# Fitting a minibinder to gamma-glutamylcyclotransferase

How does a small protein cover exposed aromatic rings while also accommodating the positive charges and backbone polar groups beside them? That is the problem posed by this site on a bacterial gamma-glutamylcyclotransferase, which an 84-residue minibinder meets with two helices and their adjoining loops. All structures and outcomes described here come from computation, not from experiment.

Target sequence: MSRKLYIAYGSNLSVEQMAFRCPEAKIVGKAILKDWKLVFRTHADIEPCEGSTVPVLVWEINALDERNLDRYEGYPFYYIKKNLEVTFTDTDEKVSAMVYVMTKGRKASVPPTKHYYDIIAEGYDRFGFDKAVLEKALKEVAG

Starting binder sequence: SQKARKKFLENAADWQLDYYEENKGKFVGGKTPSKLSETYIKVNELLDDDVVVTEKDLDEIKEDLRKLAEEIGEDYEEILAKVQ

In silico complex, binder last:
Amino acid sequence: MSRKLYIAYGSNLSVEQMAFRCPEAKIVGKAILKDWKLVFRTHADIEPCEGSTVPVLVWEINALDERNLDRYEGYPFYYIKKNLEVTFTDTDEKVSAMVYVMTKGRKASVPPTKHYYDIIAEGYDRFGFDKAVLEKALKEVAG
Amino acid sequence: SQKARKKFLENAADWQLDYYEENKGKFVGGKTPSKLSETYIKVNELLDDDVVVTEKDLDEIKEDLRKLAEEIGEDYEEILAKVQ
């Protein structure tokens, strides 16, 4: 069964949620997405931003896992797919991997619910990601 | 112009999303029409900030919308009137 690399920057930083959604998924490593920034539009999104970074977790997934992710993400009406380059923090290796990005028509800057935000924050704590990134994204939509 | 082409695509994306939202509990067999999904993906890819949209791209989207209209039983000219 063919496998691919998938970049998580939002609620799929939750190992428990990913185990539920994508039973064959395996963590590959922690990475940095350069020249993008994390934003909130009710849910997490990313957008190009020179000089900014997003901490991410790289998963290896199979076709069944991707089908499940497509369902949870509402692909293609709420999120579409891109291939982006990330740099693993432990090896400095670069890989291209698939990522979900919100469709252009859904750009309302709206804060996440506390529950949704807390899921992401737990993932940041678990993987030692700098929570300043997450806090900045929240501050930008809260005013 | 690039502005006019992007505006057409934005309107097409808006129409397709509105249609999806209004009908997503009502699709035959519980399946989103494949032409709706395929066309929406193409439109969003063309709306990427670094993509230059050609007249050929627009012609292809118009043909895809015509095929979509046929698949979902809608009037193509009415769709175009809302998108243009």

The target presents Tyr75, Pro76, Phe77 and Tyr78 on one loop, Ile80 and Lys82 on a strand, and Thr103, Lys104 and Arg106 on another loop. The binder's first helix lies against target Phe77 and Tyr78, while its second runs from target Pro76 and Phe77 toward Lys104. Each mutant carries one replacement in the best design so far, initially the starting binder.

## The charged edge and the aromatic patch

Q: Is changing Asp48 to Gly, in the loop after the binder's second helix, a good or bad idea for binding?

A: A bad idea, as predicted binding drops. Asp48 forms a salt bridge with target Lys82. Glycine removes the charge and frees the backbone, either of which could hurt, but the mutant's placement is too uncertain to reveal its contacts. Asp48 stays.

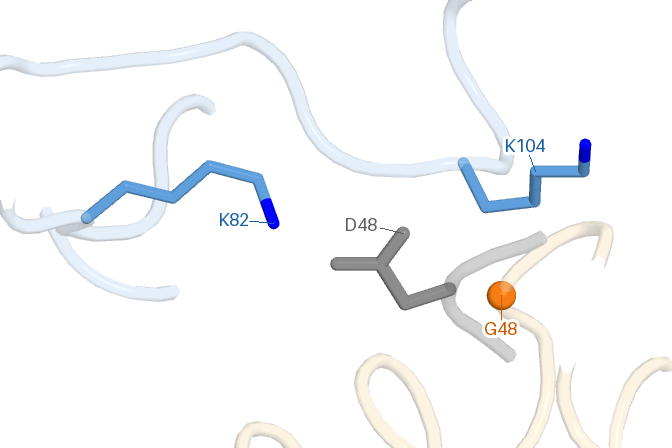
Binder Asp48 to Gly, with the old side chain in gray, the new residue in orange and target Lys82 and Lys104 in blue. Here and below, any dashes link polar atoms that lie close in one sampled model; the discussion ignores those that don't recur across predictions.

Q: Does Leu17 to Trp, on the binder's first helix, favor or disfavor binding?

A: It is predicted to favor binding. Leucine only grazes target Phe77, Tyr78 and Arg106, whereas tryptophan rests against all three. A broad, flat ring probably suits both the aromatic pair and the planar end of the arginine. This mutant becomes the best design so far.

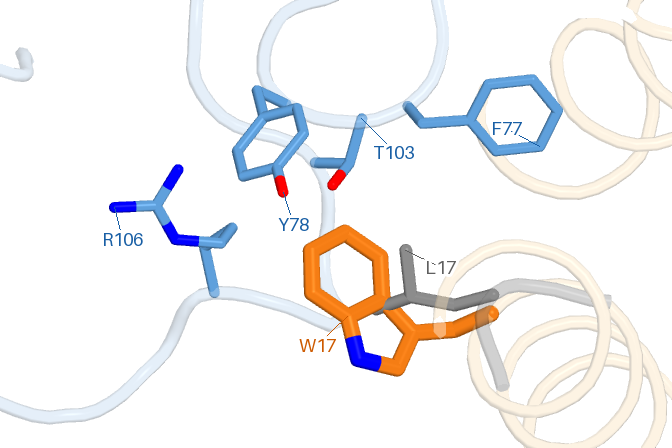
Binder Leu17 to Trp beside target Phe77, Tyr78, Thr103 and Arg106.

Q: If Lys24 to Ile goes into the loop after the binder's first helix, is the complex more or less stable?

A: Less stable, by prediction. Lysine donates a hydrogen bond to target Tyr78. Isoleucine, shorter and lacking a side-chain donor, makes no lasting contact with the target, so Lys24 is kept.

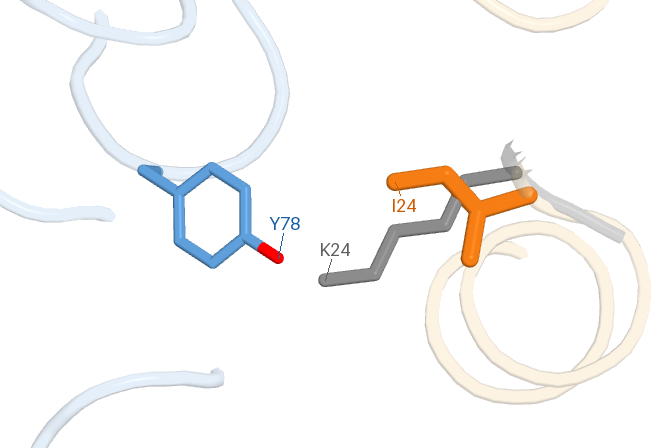
Binder Lys24 to Ile near target Tyr78.

## The helices around target Pro76 and Phe77

Q: Does Tyr40 to Phe, on the binder's second helix, raise, lower or preserve binding?

A: It roughly preserves predicted binding. Both rings lie against target Pro76, Phe77 and Thr103. The hydroxyl's hydrogen bond to Thr103 disappears, while binder Asp48 gains a salt bridge to target Lys104. The ring seems to do most of the work, although the new bridge may offset a loss. With no clear gain, Tyr40 remains.

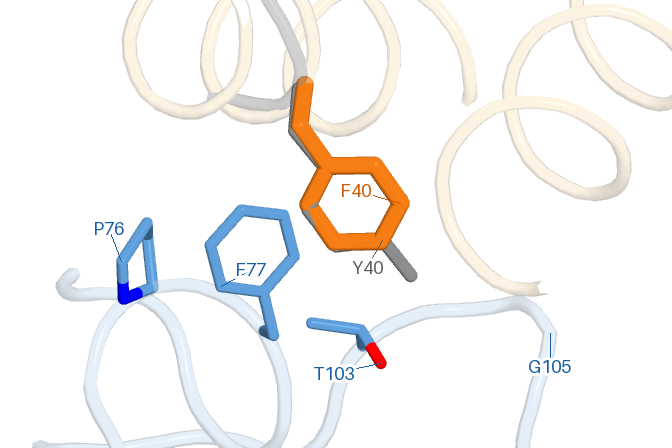
Binder Tyr40 to Phe with target Pro76, Phe77, Thr103 and Gly105.

Q: Consider Trp17 to Phe on the binder's first helix. Does binding rise, fall or hold?

A: Predicted binding rises. The smaller ring meets the same target residues, Phe77, Tyr78 and Arg106, so the contacts alone do not explain the gain. Phenylalanine may simply fit among them more comfortably. Phe17 is carried forward.

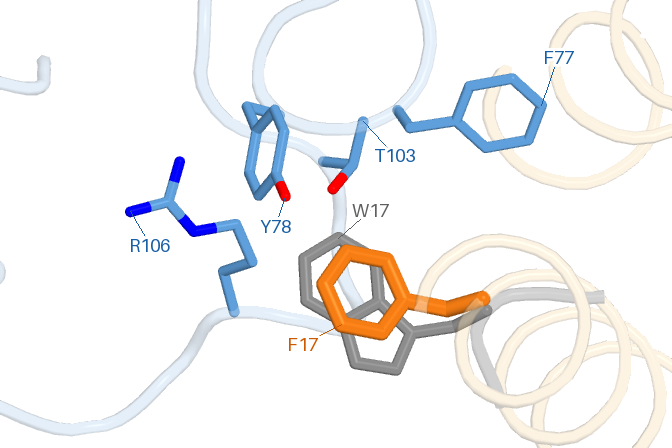
Binder Trp17 to Phe beside target Phe77, Tyr78, Thr103 and Arg106.

Q: What about Tyr40 to Trp in the binder: good idea or bad?

A: Bad, since computed affinity falls. Tryptophan still contacts target Pro76, Phe77 and Thr103, and exchanges the hydrogen bond to Thr103 for one to the Pro76 backbone. The larger double ring may sit awkwardly here despite finding a polar partner. Tyr40 stays.

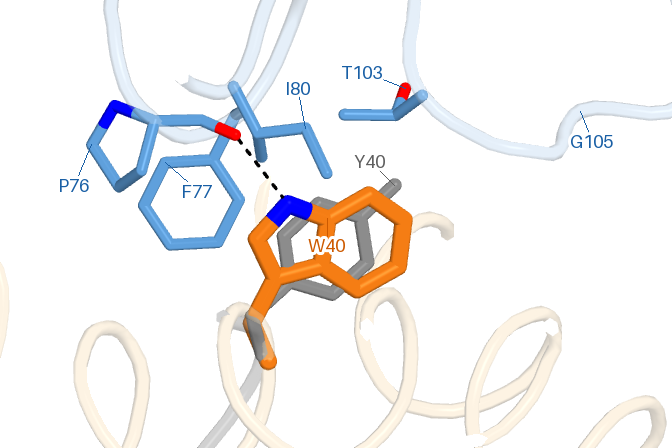
Binder Tyr40 to Trp among target Pro76, Phe77, Ile80 and Thr103.

Q: Is binding favored or disfavored by Ile41 to Phe on the binder's second helix?

A: Strongly disfavored, according to the prediction. Isoleucine makes a nonpolar contact with target Pro76. A rigid aromatic ring may be too bulky for that spot, but this mutant cannot be placed reliably on the target, so the explanation is tentative. Ile41 is retained.

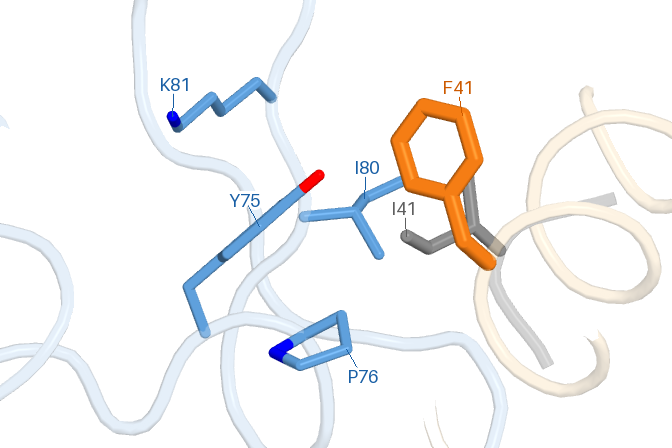
Binder Ile41 to Phe with target Tyr75, Pro76, Ile80 and Lys81.

## Beside the target's lysines and arginine

Q: With Asp48 to Ala in the binder's loop, would the complex be more or less stable?

A: It is predicted to be much less stable. The salt bridge to target Lys82 is lost, and alanine only brushes target Lys104. Since alanine lacks glycine's unusual flexibility and both do poorly, the missing carboxylate is the likely common cause. Asp48 stays.

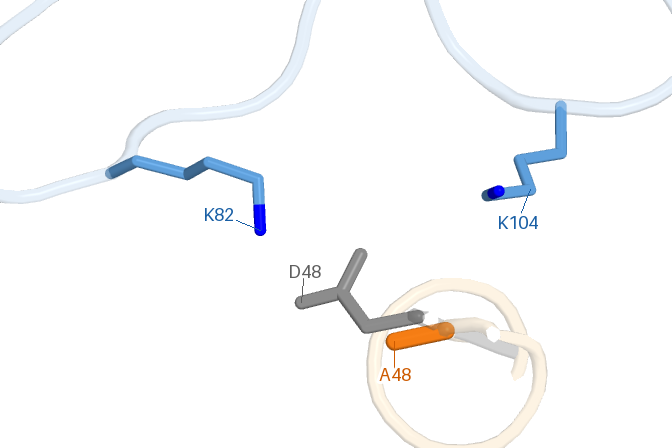
Binder Asp48 to Ala near target Lys82 and Lys104.

Q: Does Phe17 to Met in the binder raise, lower or preserve binding?

A: It lowers modelled binding. Methionine reaches target Phe77, Tyr78 and Arg106 just as phenylalanine does. Its flexible chain, however, offers no flat face and probably costs more to hold still. Phe17 is kept.

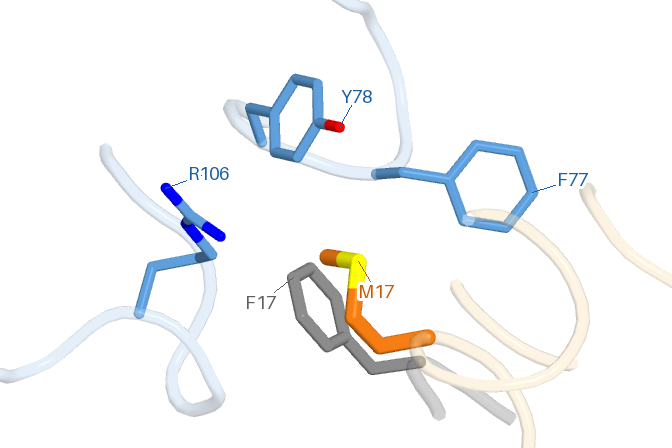
Binder Phe17 to Met beside target Phe77, Tyr78 and Arg106.

Q: Consider Asn44 to Gln on the binder's second helix. What happens to binding?

A: It is predicted to rise. Both amides touch target Thr103 and hydrogen-bond to the Lys104 backbone, but glutamine, one carbon longer, also reaches target Ile80, which asparagine no longer contacts in the best design so far.

Elsewhere, binder Asp49 gains a salt bridge to target Lys104. Binder Lys24 and Tyr40 lose their hydrogen bonds to target Tyr78 and Thr103, respectively, and binder Ser37 leaves target Phe77. The benefit may therefore reflect a wider adjustment as well as the extra reach. Gln44 joins Phe17 in the best design so far.

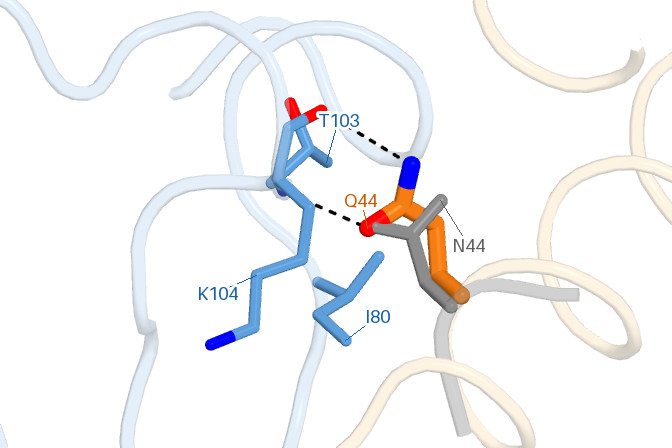
Binder Asn44 to Gln with target Ile80, Thr103 and Lys104.

## The rings flanking target Phe77

Q: With Gln44 in place, is Tyr40 to Phe in the binder a good or bad idea?

A: Neither, really, as predicted binding holds steady. Tyr40 now hydrogen-bonds to target Arg106 and the Phe77 backbone. Phenylalanine gives up those bonds but stays against target Pro76, Phe77 and Thr103, again suggesting that the ring matters more than the hydroxyl. Tyr40 remains.

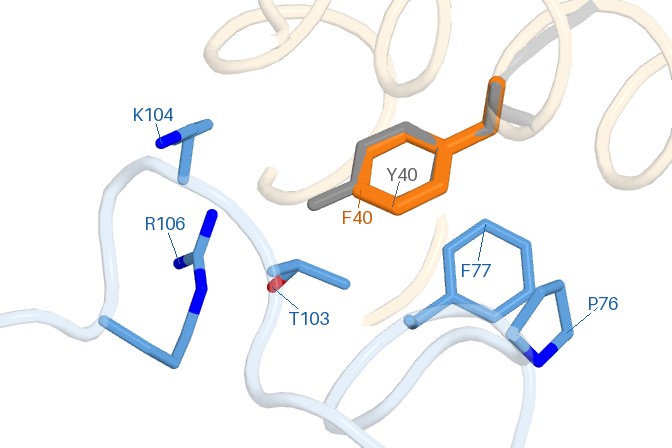
Binder Tyr40 to Phe among target Pro76, Phe77, Thr103 and Arg106.

Q: Does Tyr20 to Ala, on the binder's first helix, favor or disfavor binding?

A: It disfavors binding in the model. Alanine still touches target Phe77, as tyrosine does, and binder Ile41 gains contact with target Tyr75. A methyl group presumably covers much less of Phe77 than a whole ring can. Tyr20 stays.

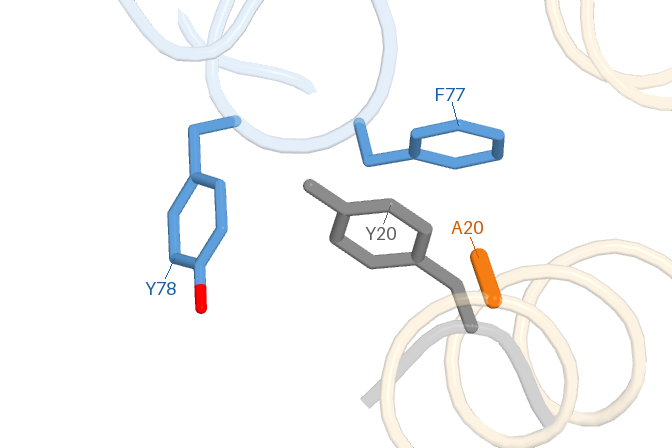
Binder Tyr20 to Ala beside target Phe77 and Tyr78.

Q: If the binder takes Tyr40 to His, does the complex become more or less stable?

A: Less stable, as computed. Histidine keeps contact with target Phe77 but loses Pro76 and Thr103, along with tyrosine's hydrogen bonds. New contacts from binder Glu21 to target Tyr78 and binder Ile41 to target Tyr75 do not compensate. Because phenylalanine manages without those bonds, poorer packing by the smaller, more polar ring is the likelier cause. Tyr40 is retained.

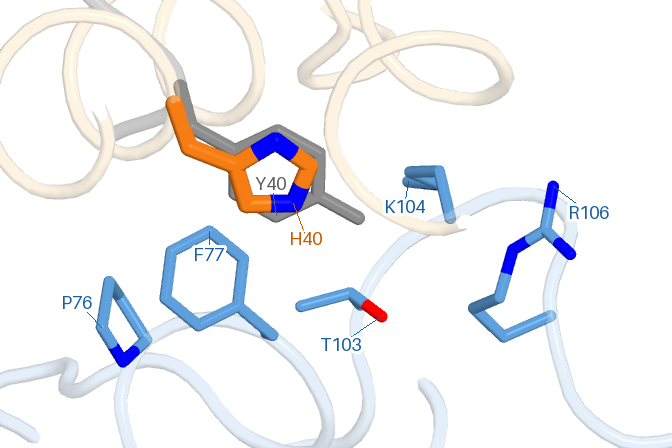
Binder Tyr40 to His among target Pro76, Phe77, Thr103 and Arg106.

## The second helix near target Pro76 and Ile80

Q: Is binding raised, lowered or preserved by Ile41 to Val in the binder?

A: It is predicted to be about preserved. Valine maintains the contact with target Pro76 and also meets Tyr75. Both side chains are compact, branched and nonpolar, which appears sufficient here. The best design so far keeps Ile41.

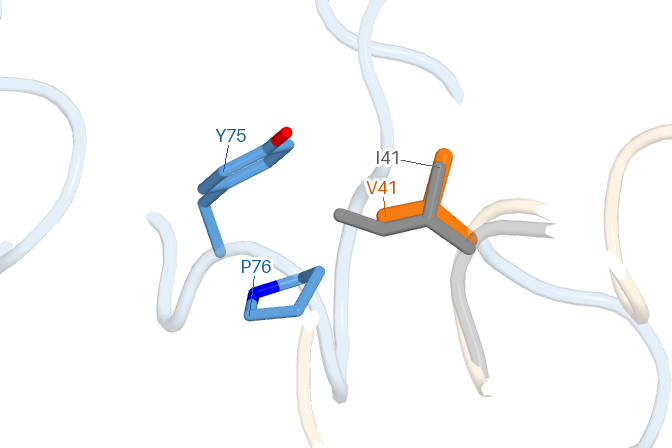
Binder Ile41 to Val beside target Tyr75 and Pro76.

Q: Consider Gln44 to Tyr in the binder. Does it raise, lower or preserve binding?

A: It lowers predicted binding sharply. Yet tyrosine retains the contacts with target Ile80 and Thr103 and the hydrogen bond to the Lys104 backbone, and it also leans against Lys104. Binder Tyr20 gains contact with target Tyr78, binder Lys24 regains its hydrogen bond there, and binder Ile41 meets target Tyr75. These contacts do not explain the drop, though strain from the bulky ring is possible. Gln44 stays.

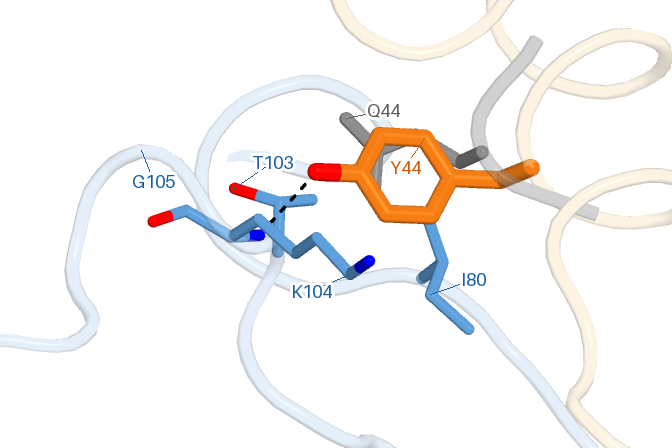
Binder Gln44 to Tyr with target Ile80, Thr103, Lys104 and Gly105.

Q: Is Ile41 to Phe a good or bad idea now that the binder carries Gln44?

A: A bad idea, with another large fall in predicted binding. Phenylalanine loses isoleucine's contact with target Pro76 and only skims Tyr75 and Ile80, although binder Tyr40 recovers its hydrogen bond to target Thr103. Given that valine is tolerated, the position seems to need a compact shape as well as nonpolar character. Ile41 remains.

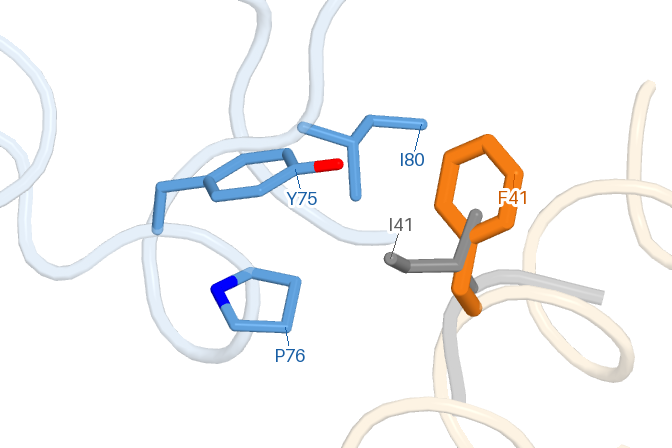
Binder Ile41 to Phe near target Tyr75, Pro76 and Ile80.

## The cover over target Phe77 and Tyr78

Q: Does returning binder Phe17 to Leu favor or disfavor binding?

A: It is expected to disfavor binding. Leucine makes only glancing contact with target Phe77 and Tyr78 and misses Arg106, whereas phenylalanine engages all three. Binder Tyr20 picks up contact with target Tyr78, but that apparently cannot replace the ring's reach. Phe17 is kept.

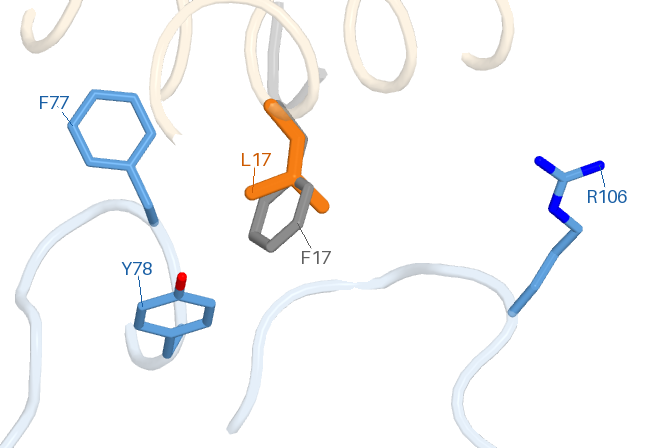
Binder Phe17 to Leu beside target Phe77, Tyr78 and Arg106.

Q: Would Phe17 to Tyr in the binder make the complex more or less stable?

A: Less stable, in the prediction. The ring still lies against target Phe77, Tyr78 and Arg106. Target Tyr78 gains packing from binder Glu21 and a hydrogen bond from binder Lys24, and binder Ile41 reaches target Tyr75, but binder Tyr40 loses its bond to the target's Phe77 backbone. These mixed changes give no clear cause; the added hydroxyl may be costly to shield from water. Phe17 stays.

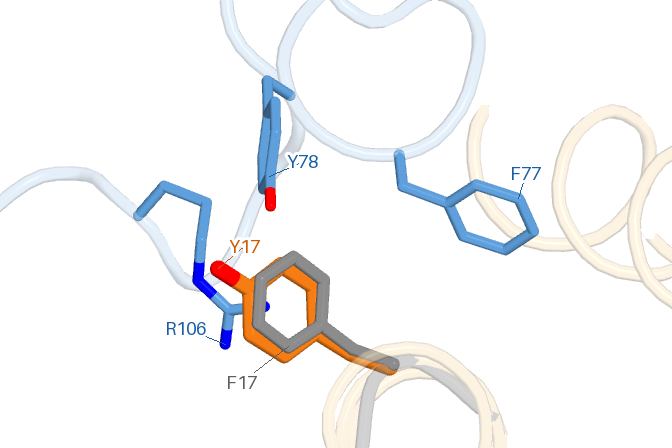
Binder Phe17 to Tyr with target Phe77, Tyr78 and Arg106.

Q: Consider Leu36 to Gly on the binder's second helix. Does binding rise, fall or hold?

A: Computed binding falls steeply. Leucine presses against target Phe77, while glycine holds no consistent contact, and the binder shifts on the target. Losing nonpolar surface and loosening the helix could both contribute. Leu36 is retained.

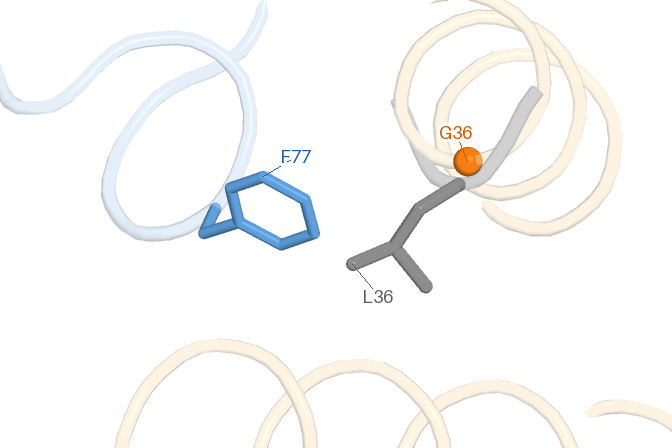
Binder Leu36 to Gly near target Phe77.

## The whole interface

The best design overall differs from the start by Leu17 to Phe and Asn44 to Gln. It is predicted to bind far better than the starting binder, and its interface is modelled with confidence.

Final binder sequence: SQKARKKFLENAADWQFDYYEENKGKFVGGKTPSKLSETYIKVQELLDDDVVVTEKDLDEIKEDLRKLAEEIGEDYEEILAKVQ

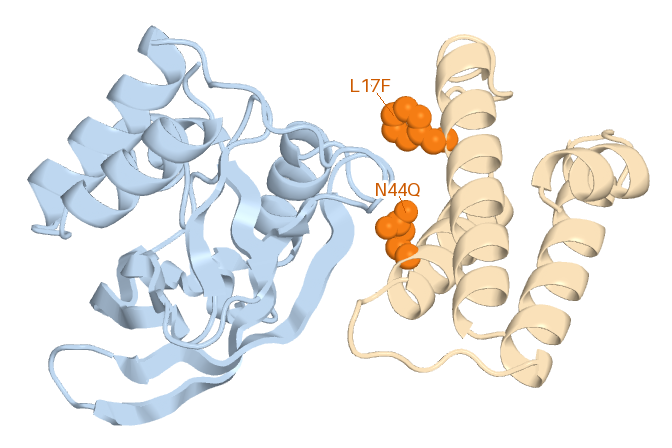
The final complex, with the target in pale blue, the binder in pale orange and the side chains that differ from the start as orange spheres.

The predictions favor a binder that surrounds target Phe77 with well-fitted nonpolar surface from positions 17, 20, 36 and 40. At binder position 17, phenylalanine does better than tryptophan, tyrosine, methionine or leucine. Tyr20 and Leu36 are best left with their bulk. Position 40 suits the six-membered ring of tyrosine or phenylalanine, while position 41 needs a compact branched side chain, isoleucine or valine, against target Pro76.

Along the polar edge, the predictions favor glutamine at binder position 44, reaching target Ile80 and the Lys104 backbone, and aspartate at 48, paired with target Lys82. Lysine is preferred to isoleucine at binder position 24, although that comparison comes from a design in which it still hydrogen-bonds to target Tyr78.

The replacements to avoid most, by these predictions, are large aromatic rings at binder positions 41 and 44, glycine at 36 and loss of the acid at 48. Tryptophan and histidine at 40 are also disfavored. This target appears to reward a side chain of matching size and shape more than one that simply adds contacts.